# Mutating a minibinder against a Yersinia DUF3757 protein

The target is a DUF3757 domain-containing protein from Yersinia.

Target sequence: MRKINLATVLPIILYSHLLSASVSHCPEPNEIDGVHGLGLYSTVNSEWLGVSQGAENHGKVSHFLGATYFPYHSNAETIGILSSCSYALESGTIDMHMKDYESMQNGGFFVSLMGHKPWVRTPSTLTGDKFVCQSDDVKYCTFDRLDYYQICQYQTEDNS

Starting binder: DIIEEIIKELKRFLEYYKKHGGKNLSEEIVEDIIMAFLIPVFAKYPGMTKDEFDYLLNEGKKIFKELQ

A model of the two together, with the target as the first chain:
Amino acid sequence: MRKINLATVLPIILYSHLLSASVSHCPEPNEIDGVHGLGLYSTVNSEWLGVSQGAENHGKVSHFLGATYFPYHSNAETIGILSSCSYALESGTIDMHMKDYESMQNGGFFVSLMGHKPWVRTPSTLTGDKFVCQSDDVKYCTFDRLDYYQICQYQTEDNS
Amino acid sequence: DIIEEIIKELKRFLEYYKKHGGKNLSEEIVEDIIMAFLIPVFAKYPGMTKDEFDYLLNEGKKIFKELQ
């Protein structure tokens, strides 16, 4: 009696792909601790890692400073590497890096900035441009985590 | 050769770290230290392959053992 129109099902399937994207941000400052009095800093689950300058303990994490992203292709925001989440310490700064098993197949943590407006394109001496988000609130500097299939697709498409 | 330059910088990093960082480090902590160095390098050289990354990780482990 009721028939589901195929056209109404297709848009739902397409949007579910977008809705499955994992919106993420850098770790909160209070999730980051020094390890064994070393200059190594990590989150409780070791998902994020960083080494302070001089490999010395520079105290507790004070606040978030911002994040840096390097595009993988000239199509800047589609796919790139979240290089660092930067924090002030009691003395100096630390850059934290995500240890993501799915991204490790390509030697990095791939994310997308598409649809995330706070990122500012900034010149870089190594790879052309980079994108920077400056805020004391990690939830302002958002990005999408990519699954394995999205990474493979976006890396391959830029070969054109 | 960019791989040779990265190994050179990695060796400097590990020598500096060992002098100024800590003692009696577990293999897991050593790997995390090397990873913390390599991930931002890979971000700046996106053409680096997984095999090259794994090679550099293993070279870092060898270097750290030799700094006993």

Every structure and effect described here came from computational prediction, and no binding was measured.

## Trial 1: Y16->W + I39->V + F42->L + Y45->I

In the starting binder, Y16 on helix 1 lay against target G54, while I39 and F42 on helix 2 met target H97 and G107. Loop residue Y45 grazed target L126. With these four mutations, predicted binding weakened.

The variant could not be placed reliably on the target. Trimming the side chains at 39 and 42 may have cost packing, but no single mutation could be blamed. The starting binder remained the parent sequence.

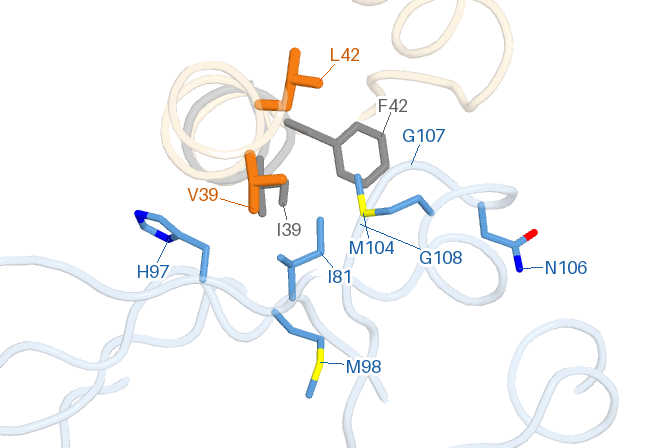
I39->V and F42->L near target H97, M104 and G107, with old side chains in gray, new ones in orange and target residues in blue. Only one of the repeated predictions is pictured each time, with dashes for its possible hydrogen bonds; the text follows the consensus of the predictions, so the two can differ.

## Trial 2: I2->L + Y17->R + G22->F + I39->L

Binder Y17 on helix 1 touched target V51, loop residue G22 brushed target L38, and I39 met target H97. I2 had no lasting contact. What followed from these mutations was a predicted gain in binding, and all four entered the parent sequence.

R17 hydrogen-bonded to the backbone of target L38, S52 and G54, while L39 reached target K99 and M104 as well as H97. Neither L2 nor F22 engaged steadily. Binder H20 picked up target A55, and contacts with target I81, L126 and Y72 fell away. Arginine's long reach and hydrogen-bond donors suit exposed backbone carbonyls, making it a plausible contributor, though the credit could not be divided.

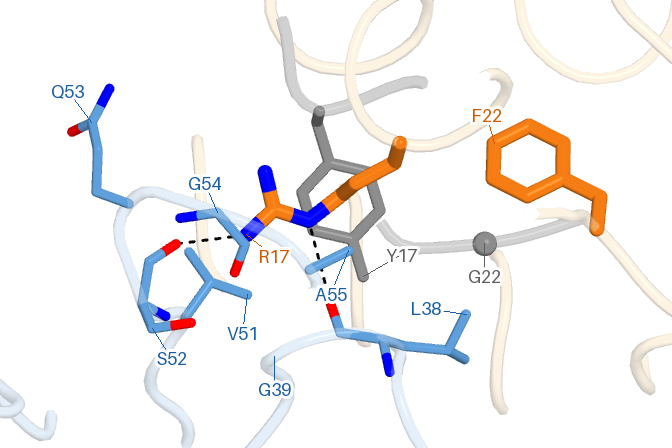
Y17->R and G22->F beside target L38, V51, S52 and G54.

## Trial 3: E28->Y + D32->F + P40->I + M48->K

On helix 2, binder D32 rested against target L49 and formed a salt bridge with target K99, P40 met target H97, and E28 had no steady partner. Loop residue M48 skimmed target G107. If these mutations were made, binding would probably be severely compromised.

No dependable complex emerged. Phenylalanine cannot pair with lysine as aspartate does, and isoleucine may have crowded target H97, but both explanations were tentative.

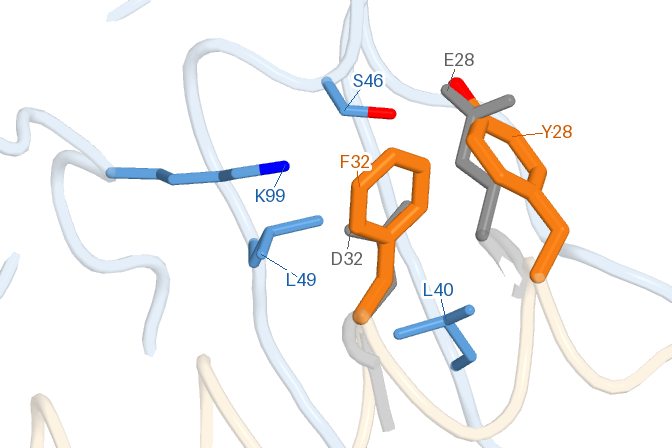
D32->F and E28->Y near target L40, S46, L49 and K99, with the variant laid onto the earlier design's pose.

## Trial 4: L39->S + P40->L

Binder L39 nestled against target H97, K99 and M104, and its neighbor P40 also touched H97. Grafting this pair onto the parent sequence greatly loosened its predicted grip.

The binder's position became uncertain. Serine removed most of a nonpolar side chain while leucine added bulk next door, and either could have spoiled the fit around target H97.

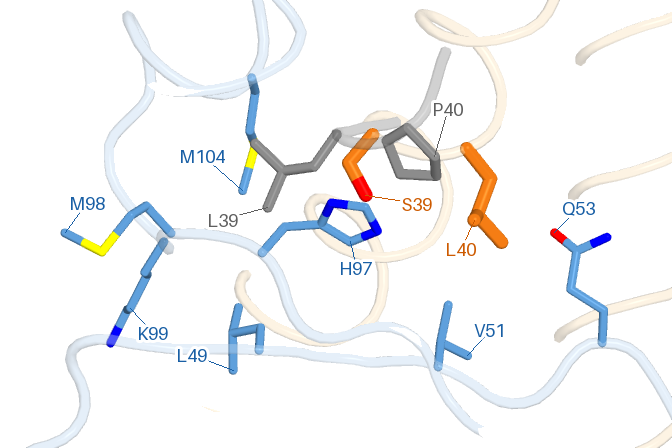
L39->S and P40->L facing target L49, H97, K99 and M104.

## Trial 5: D32->A

Binder D32 combined packing against target L49 with a charge pair to target K99. Following D32->A, computed binding was reduced.

The model found no convincing arrangement for the pair. Alanine favors helices, so the loss more likely came from removing the carboxylate and its polar interactions than from damaging helix 2.

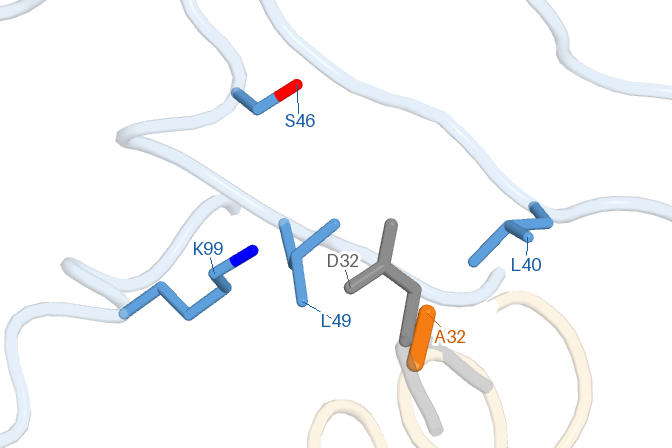
D32->A beside target S46, L49 and K99.

## Trial 6: L25->R + L39->Y

Binder loop residue L25 leaned on target L38, and L39 met target H97, K99 and M104. With arginine and tyrosine in their places, predicted binding declined.

R25 still touched target L38, and Y39 kept H97 and K99 but missed M104. Binder H20, M35 and F42 also lost contacts. The ring may have nudged helix 2 out of place, though a charged residue against target L38 could also have contributed.

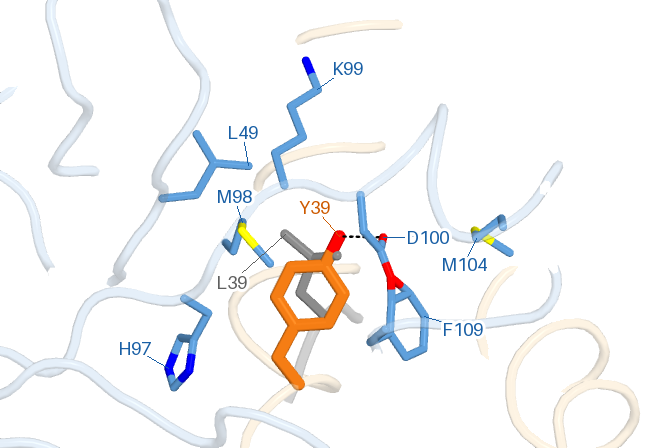
L39->Y among target L49, H97, K99 and M104.

## Trial 7: F13->Y

Binder F13 on helix 1 covered V51, a nonpolar residue on a target strand. The result of F13->Y was a predicted impairment of binding.

Y13 still met target V51, but binder A36 parted from target G50. The added hydroxyl may have been awkward to accommodate in this greasy spot.

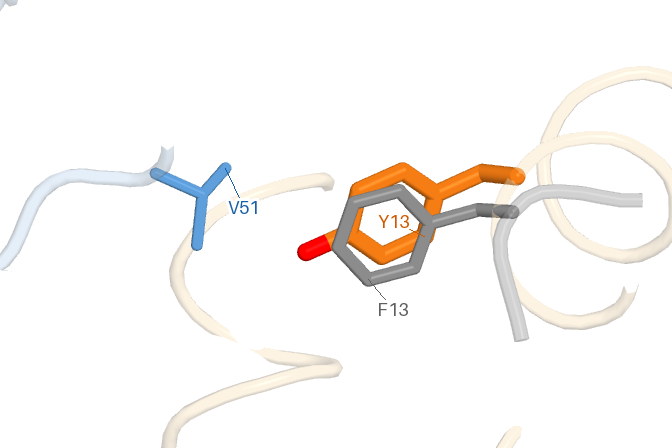
F13->Y next to target V51.

## Trial 8: Y16->E

Binder Y16 lay against G54 in a target loop. If Y16->E were made, binding would probably be much improved, according to the model, and the mutation joined the parent sequence.

E16 itself offered no obvious reason, since it sat near the like-charged target E56. Its neighbor R17, however, now settled against target L38, G54 and A55, while binder M35 left target M104. Removing the bulky ring may have let R17 sit closer to the loop.

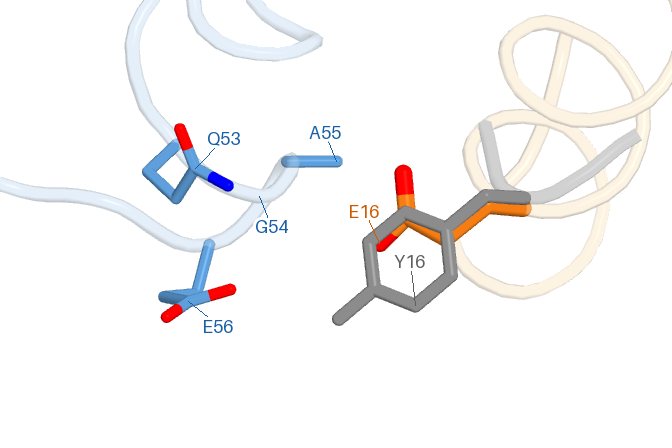
Y16->E alongside target Q53, G54, A55 and E56.

## Trial 9: I33->L + L56->M

Binder I33 on helix 2 touched target L38 and L40, whereas L56 on helix 3 had no regular partner on the target. Grafting both mutations onto the parent sequence tightened its predicted grip, and both were kept.

L33 met the same target leucines, and M56 stayed out of the interface. Binder R17 lost its hydrogen bond to target G54, and binder I29 and D32 drew away from target L40, so the contacts did not explain the gain. Leucine's greater preference for helices might have helped.

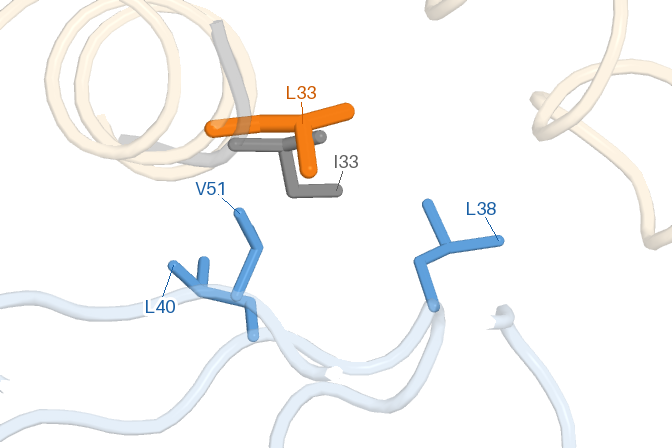
I33->L near target L38, L40 and V51.

## Trial 10: R17->M

Binder R17 now hydrogen-bonded to the backbone of target L38, S52 and Q53 and lay along G54 and A55. Following R17->M, predicted binding was sharply reduced.

M17 touched only target L38. Binder H20 also lost target A55, and binder K50 lost target Y101. Methionine is long and flexible, but its side chain cannot donate hydrogen bonds, which suggested that arginine's polar tip anchored this part of the interface.

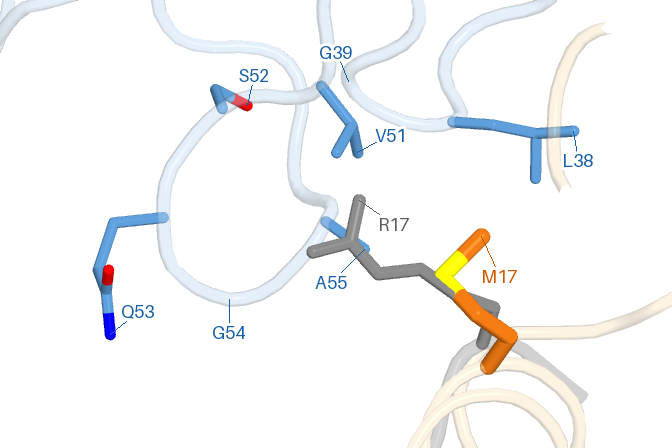
R17->M beside target L38, S52, Q53, G54 and A55.

## Trial 11: F13->L + H20->Q + F42->K + D51->E

Binder F13 met target V51, H20 on helix 1 met target A55, and F42 lay over target G107 and G108. D51 on helix 3 made no consistent contact. With these four mutations, modelled binding weakened.

L13 only grazed V51, K42 skimmed target N106 through G108, and neither Q20 nor E51 held a partner. Binder D32 gained a hydrogen bond to target S46, while binder I29 left target H36. Losing the flat rings probably thinned the packing, although their separate roles were unresolved.

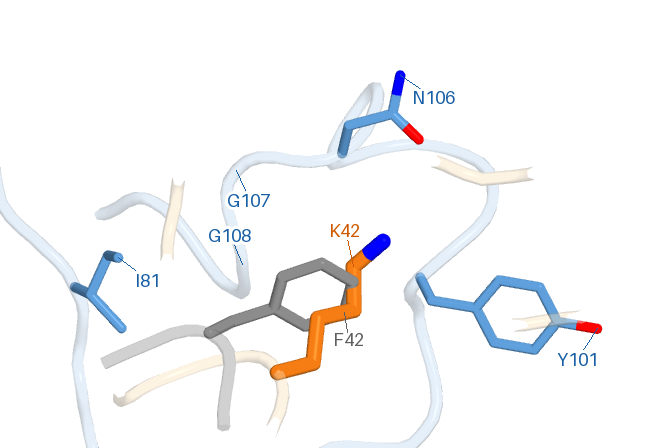
F42->K near target N106, G107 and G108.

## Trial 12: R17->F + H20->R + L39->F + T49->I

Binder R17 gripped the backbone of target L38, S52 and Q53, H20 touched target A55, and L39 met target L49, H97 and K99. Loop residue T49 had no stable contact. What followed from these mutations was a large predicted loss of binding.

F17 merely rested on target A55. R20 formed a backbone hydrogen bond to target G54 and a salt bridge with target E56, F39 traded target L49 for M104, and I49 stayed unengaged. R20's new interactions apparently could not replace those of R17, though F39 may have shared the blame.

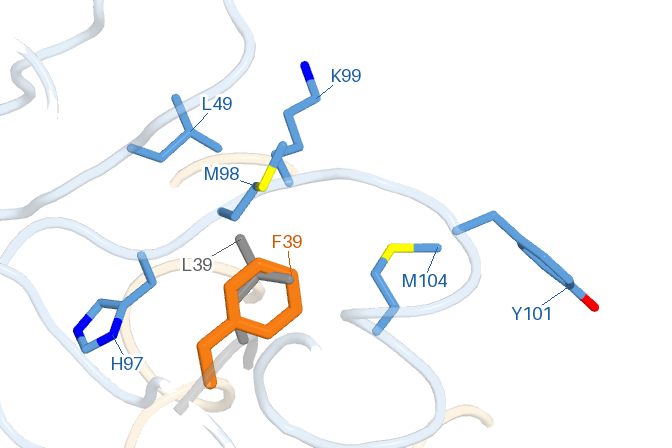
L39->F among target L49, H97, K99 and M104.

## Trial 13: H20->K + F42->K

Binder H20 sat against target A55, and F42 spanned target G107 and G108. If both became lysine, binding would probably be compromised, by the model's estimate.

K20 kept A55, and binder R17 regained its hydrogen bond to target G54, but K42 reached only G107. Glycines leave the backbone exposed, a surface that a flat ring likely covers better than a flexible, charged chain.

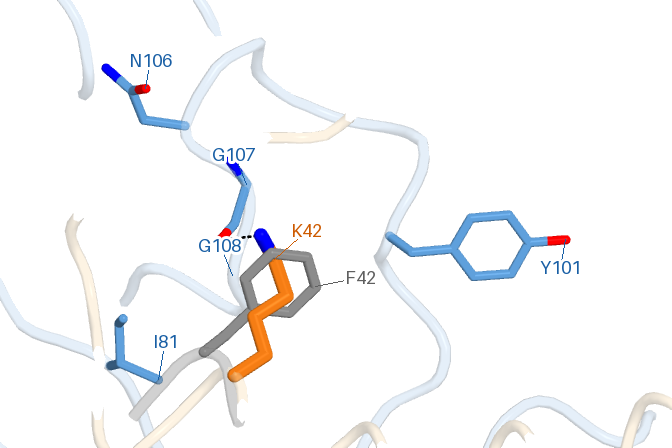
F42->K facing target G107 and G108.

## Trial 14: F13->M + A36->T + L39->A + A43->L

Binder F13 touched target V51. Along helix 2, A36 fitted against target L49, G50 and V51, L39 met target L49, H97 and K99, and A43 met target S83. Grafting these mutations onto the parent sequence drastically loosened its predicted grip.

The variant had no trustworthy placement. Enlarging the alanines may have pushed the helix off the target's strands, while shrinking L39 could have left a gap. None of these mutations was tested alone.

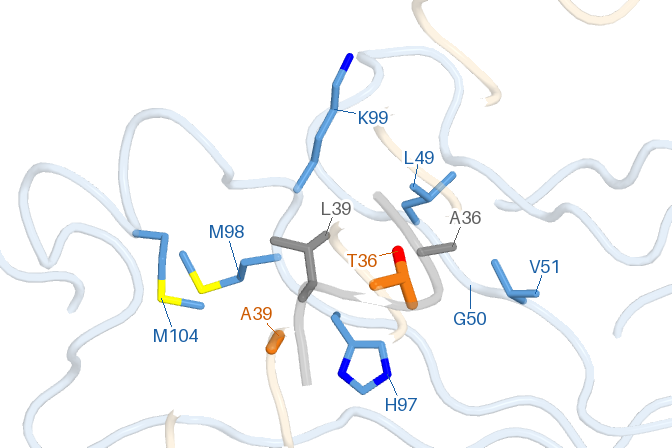
A36->T and L39->A opposite target L49, G50, V51 and H97.

## Trial 15: D32->G

Binder D32 still lay against target L49 and paired with target K99. Following D32->G, predicted binding was reduced.

G32 only brushed target L40 and L49, and the salt bridge was gone. Glycine can destabilize a helix, but alanine had also fared worse, so the missing carboxylate was the likelier common cause.

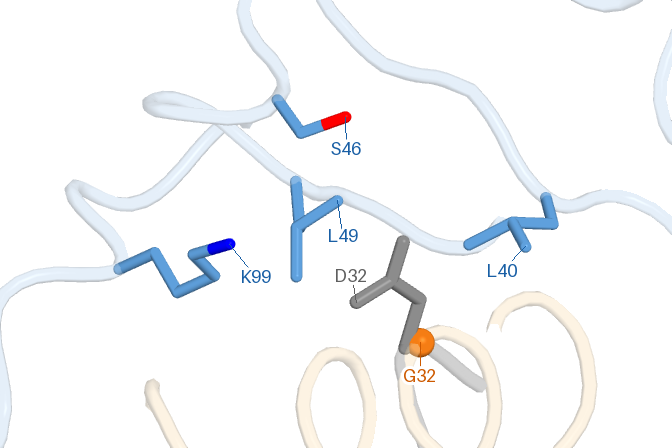
D32->G near target L40, L49 and K99.

## Trial 16: M35->T

Binder M35 on helix 2 stretched toward target K99 and Y101. With M35->T, computed binding held roughly steady, and the parent sequence stayed as it was.

T35 kept K99 and exchanged Y101 for target L49, while binder D32 gained a hydrogen bond to target S46. These small gains and losses may have balanced.

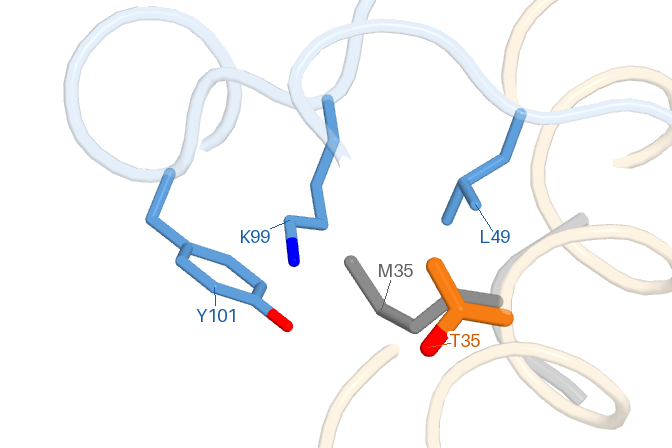
M35->T beside target L49, K99 and Y101.

## Trial 17: M35->T + P40->G

Binder M35 touched target K99 and Y101, and P40 touched target H97. The pair of mutations had little net effect on predicted binding and was not carried forward.

T35 again met target L49 and K99, while G40 scarcely reached H97. Binder D32 swapped its salt bridge for a hydrogen bond to target S46, suggesting that its carboxylate could use either partner. Binder R17 added a bond to target G54, binder P46 reached target I81, and binder A36 lost target V51. Proline thus seemed dispensable here, at least with a small replacement.

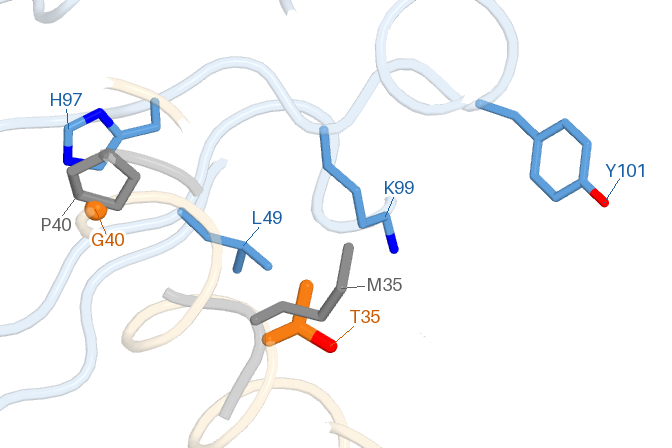
M35->T and P40->G near target L49, H97, K99 and Y101.

## Trial 18: H20->K

Binder H20 rested on target A55. With only H20->K, the predicted grip on the target was essentially unchanged, so histidine stayed.

K20 preserved that contact, while binder D32 gained a hydrogen bond to target S46 and binder A36 lost target V51. This neutral result pointed to F42->K as the likely cause of the decline in trial 13.

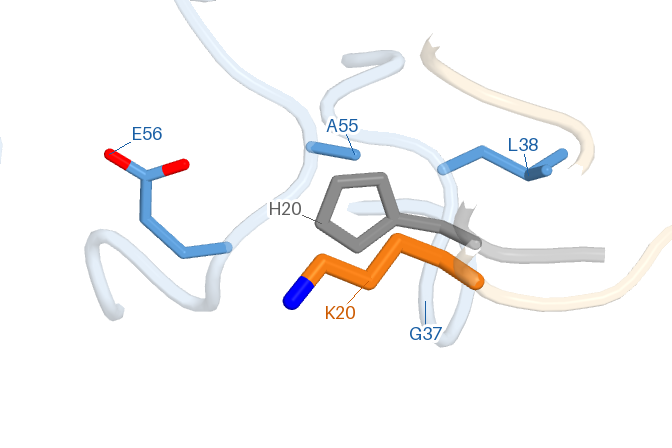
H20->K alongside target L38, A55 and E56.

## The final design

The best design came from trial 9 and carried I2->L + Y16->E + Y17->R + G22->F + I33->L + I39->L + L56->M. Its predicted binding was far better than the starting binder's, and its interface was modelled with confidence.

Final binder: DLIEEIIKELKRFLEERKKHGFKNLSEEIVEDLIMAFLLPVFAKYPGMTKDEFDYMLNEGKKIFKELQ

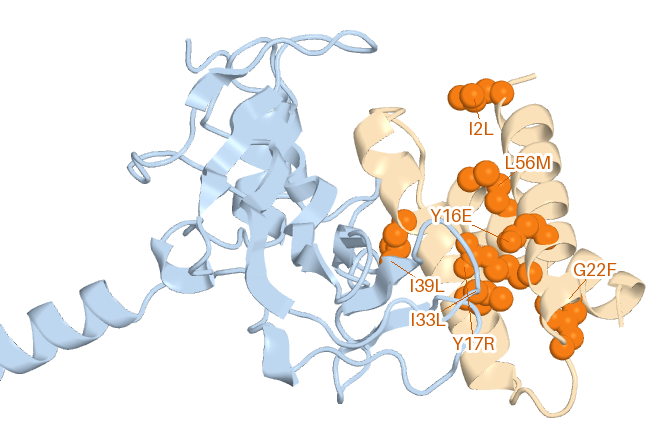
The whole final complex, with the target in pale blue, the binder in pale orange and side chains that differ from the start as orange spheres.

## What this target wants

On binder helix 1, the predictions favored arginine at 17, hydrogen-bonded to the backbone of target L38, S52 and Q53. Beside it, glutamate at 16 did much better than tyrosine, possibly by making room. Phenylalanine at 13 suited target V51, while position 20 accepted histidine or lysine.

On binder helix 2, they favored aspartate at 32 near target K99 and S46, leucine at 33 against target L38 and L40, and phenylalanine at 42 over target G107 and G108. Leucine at 39 and small residues at 36, 40 and 43 fitted the target's strands, although that evidence came from combined mutations. Position 35 tolerated threonine. In the final model, binder F22 and L25 also covered target L38, and binder K50, F53 and D54 gathered around target Y101.

The predictions argued against a nonpolar residue at binder position 17, tyrosine at 13, lysine at 42 and removing the acid at 32. Less certainly, they disfavored tiny or aromatic residues at 39 and added bulk at 36, 40 or 43.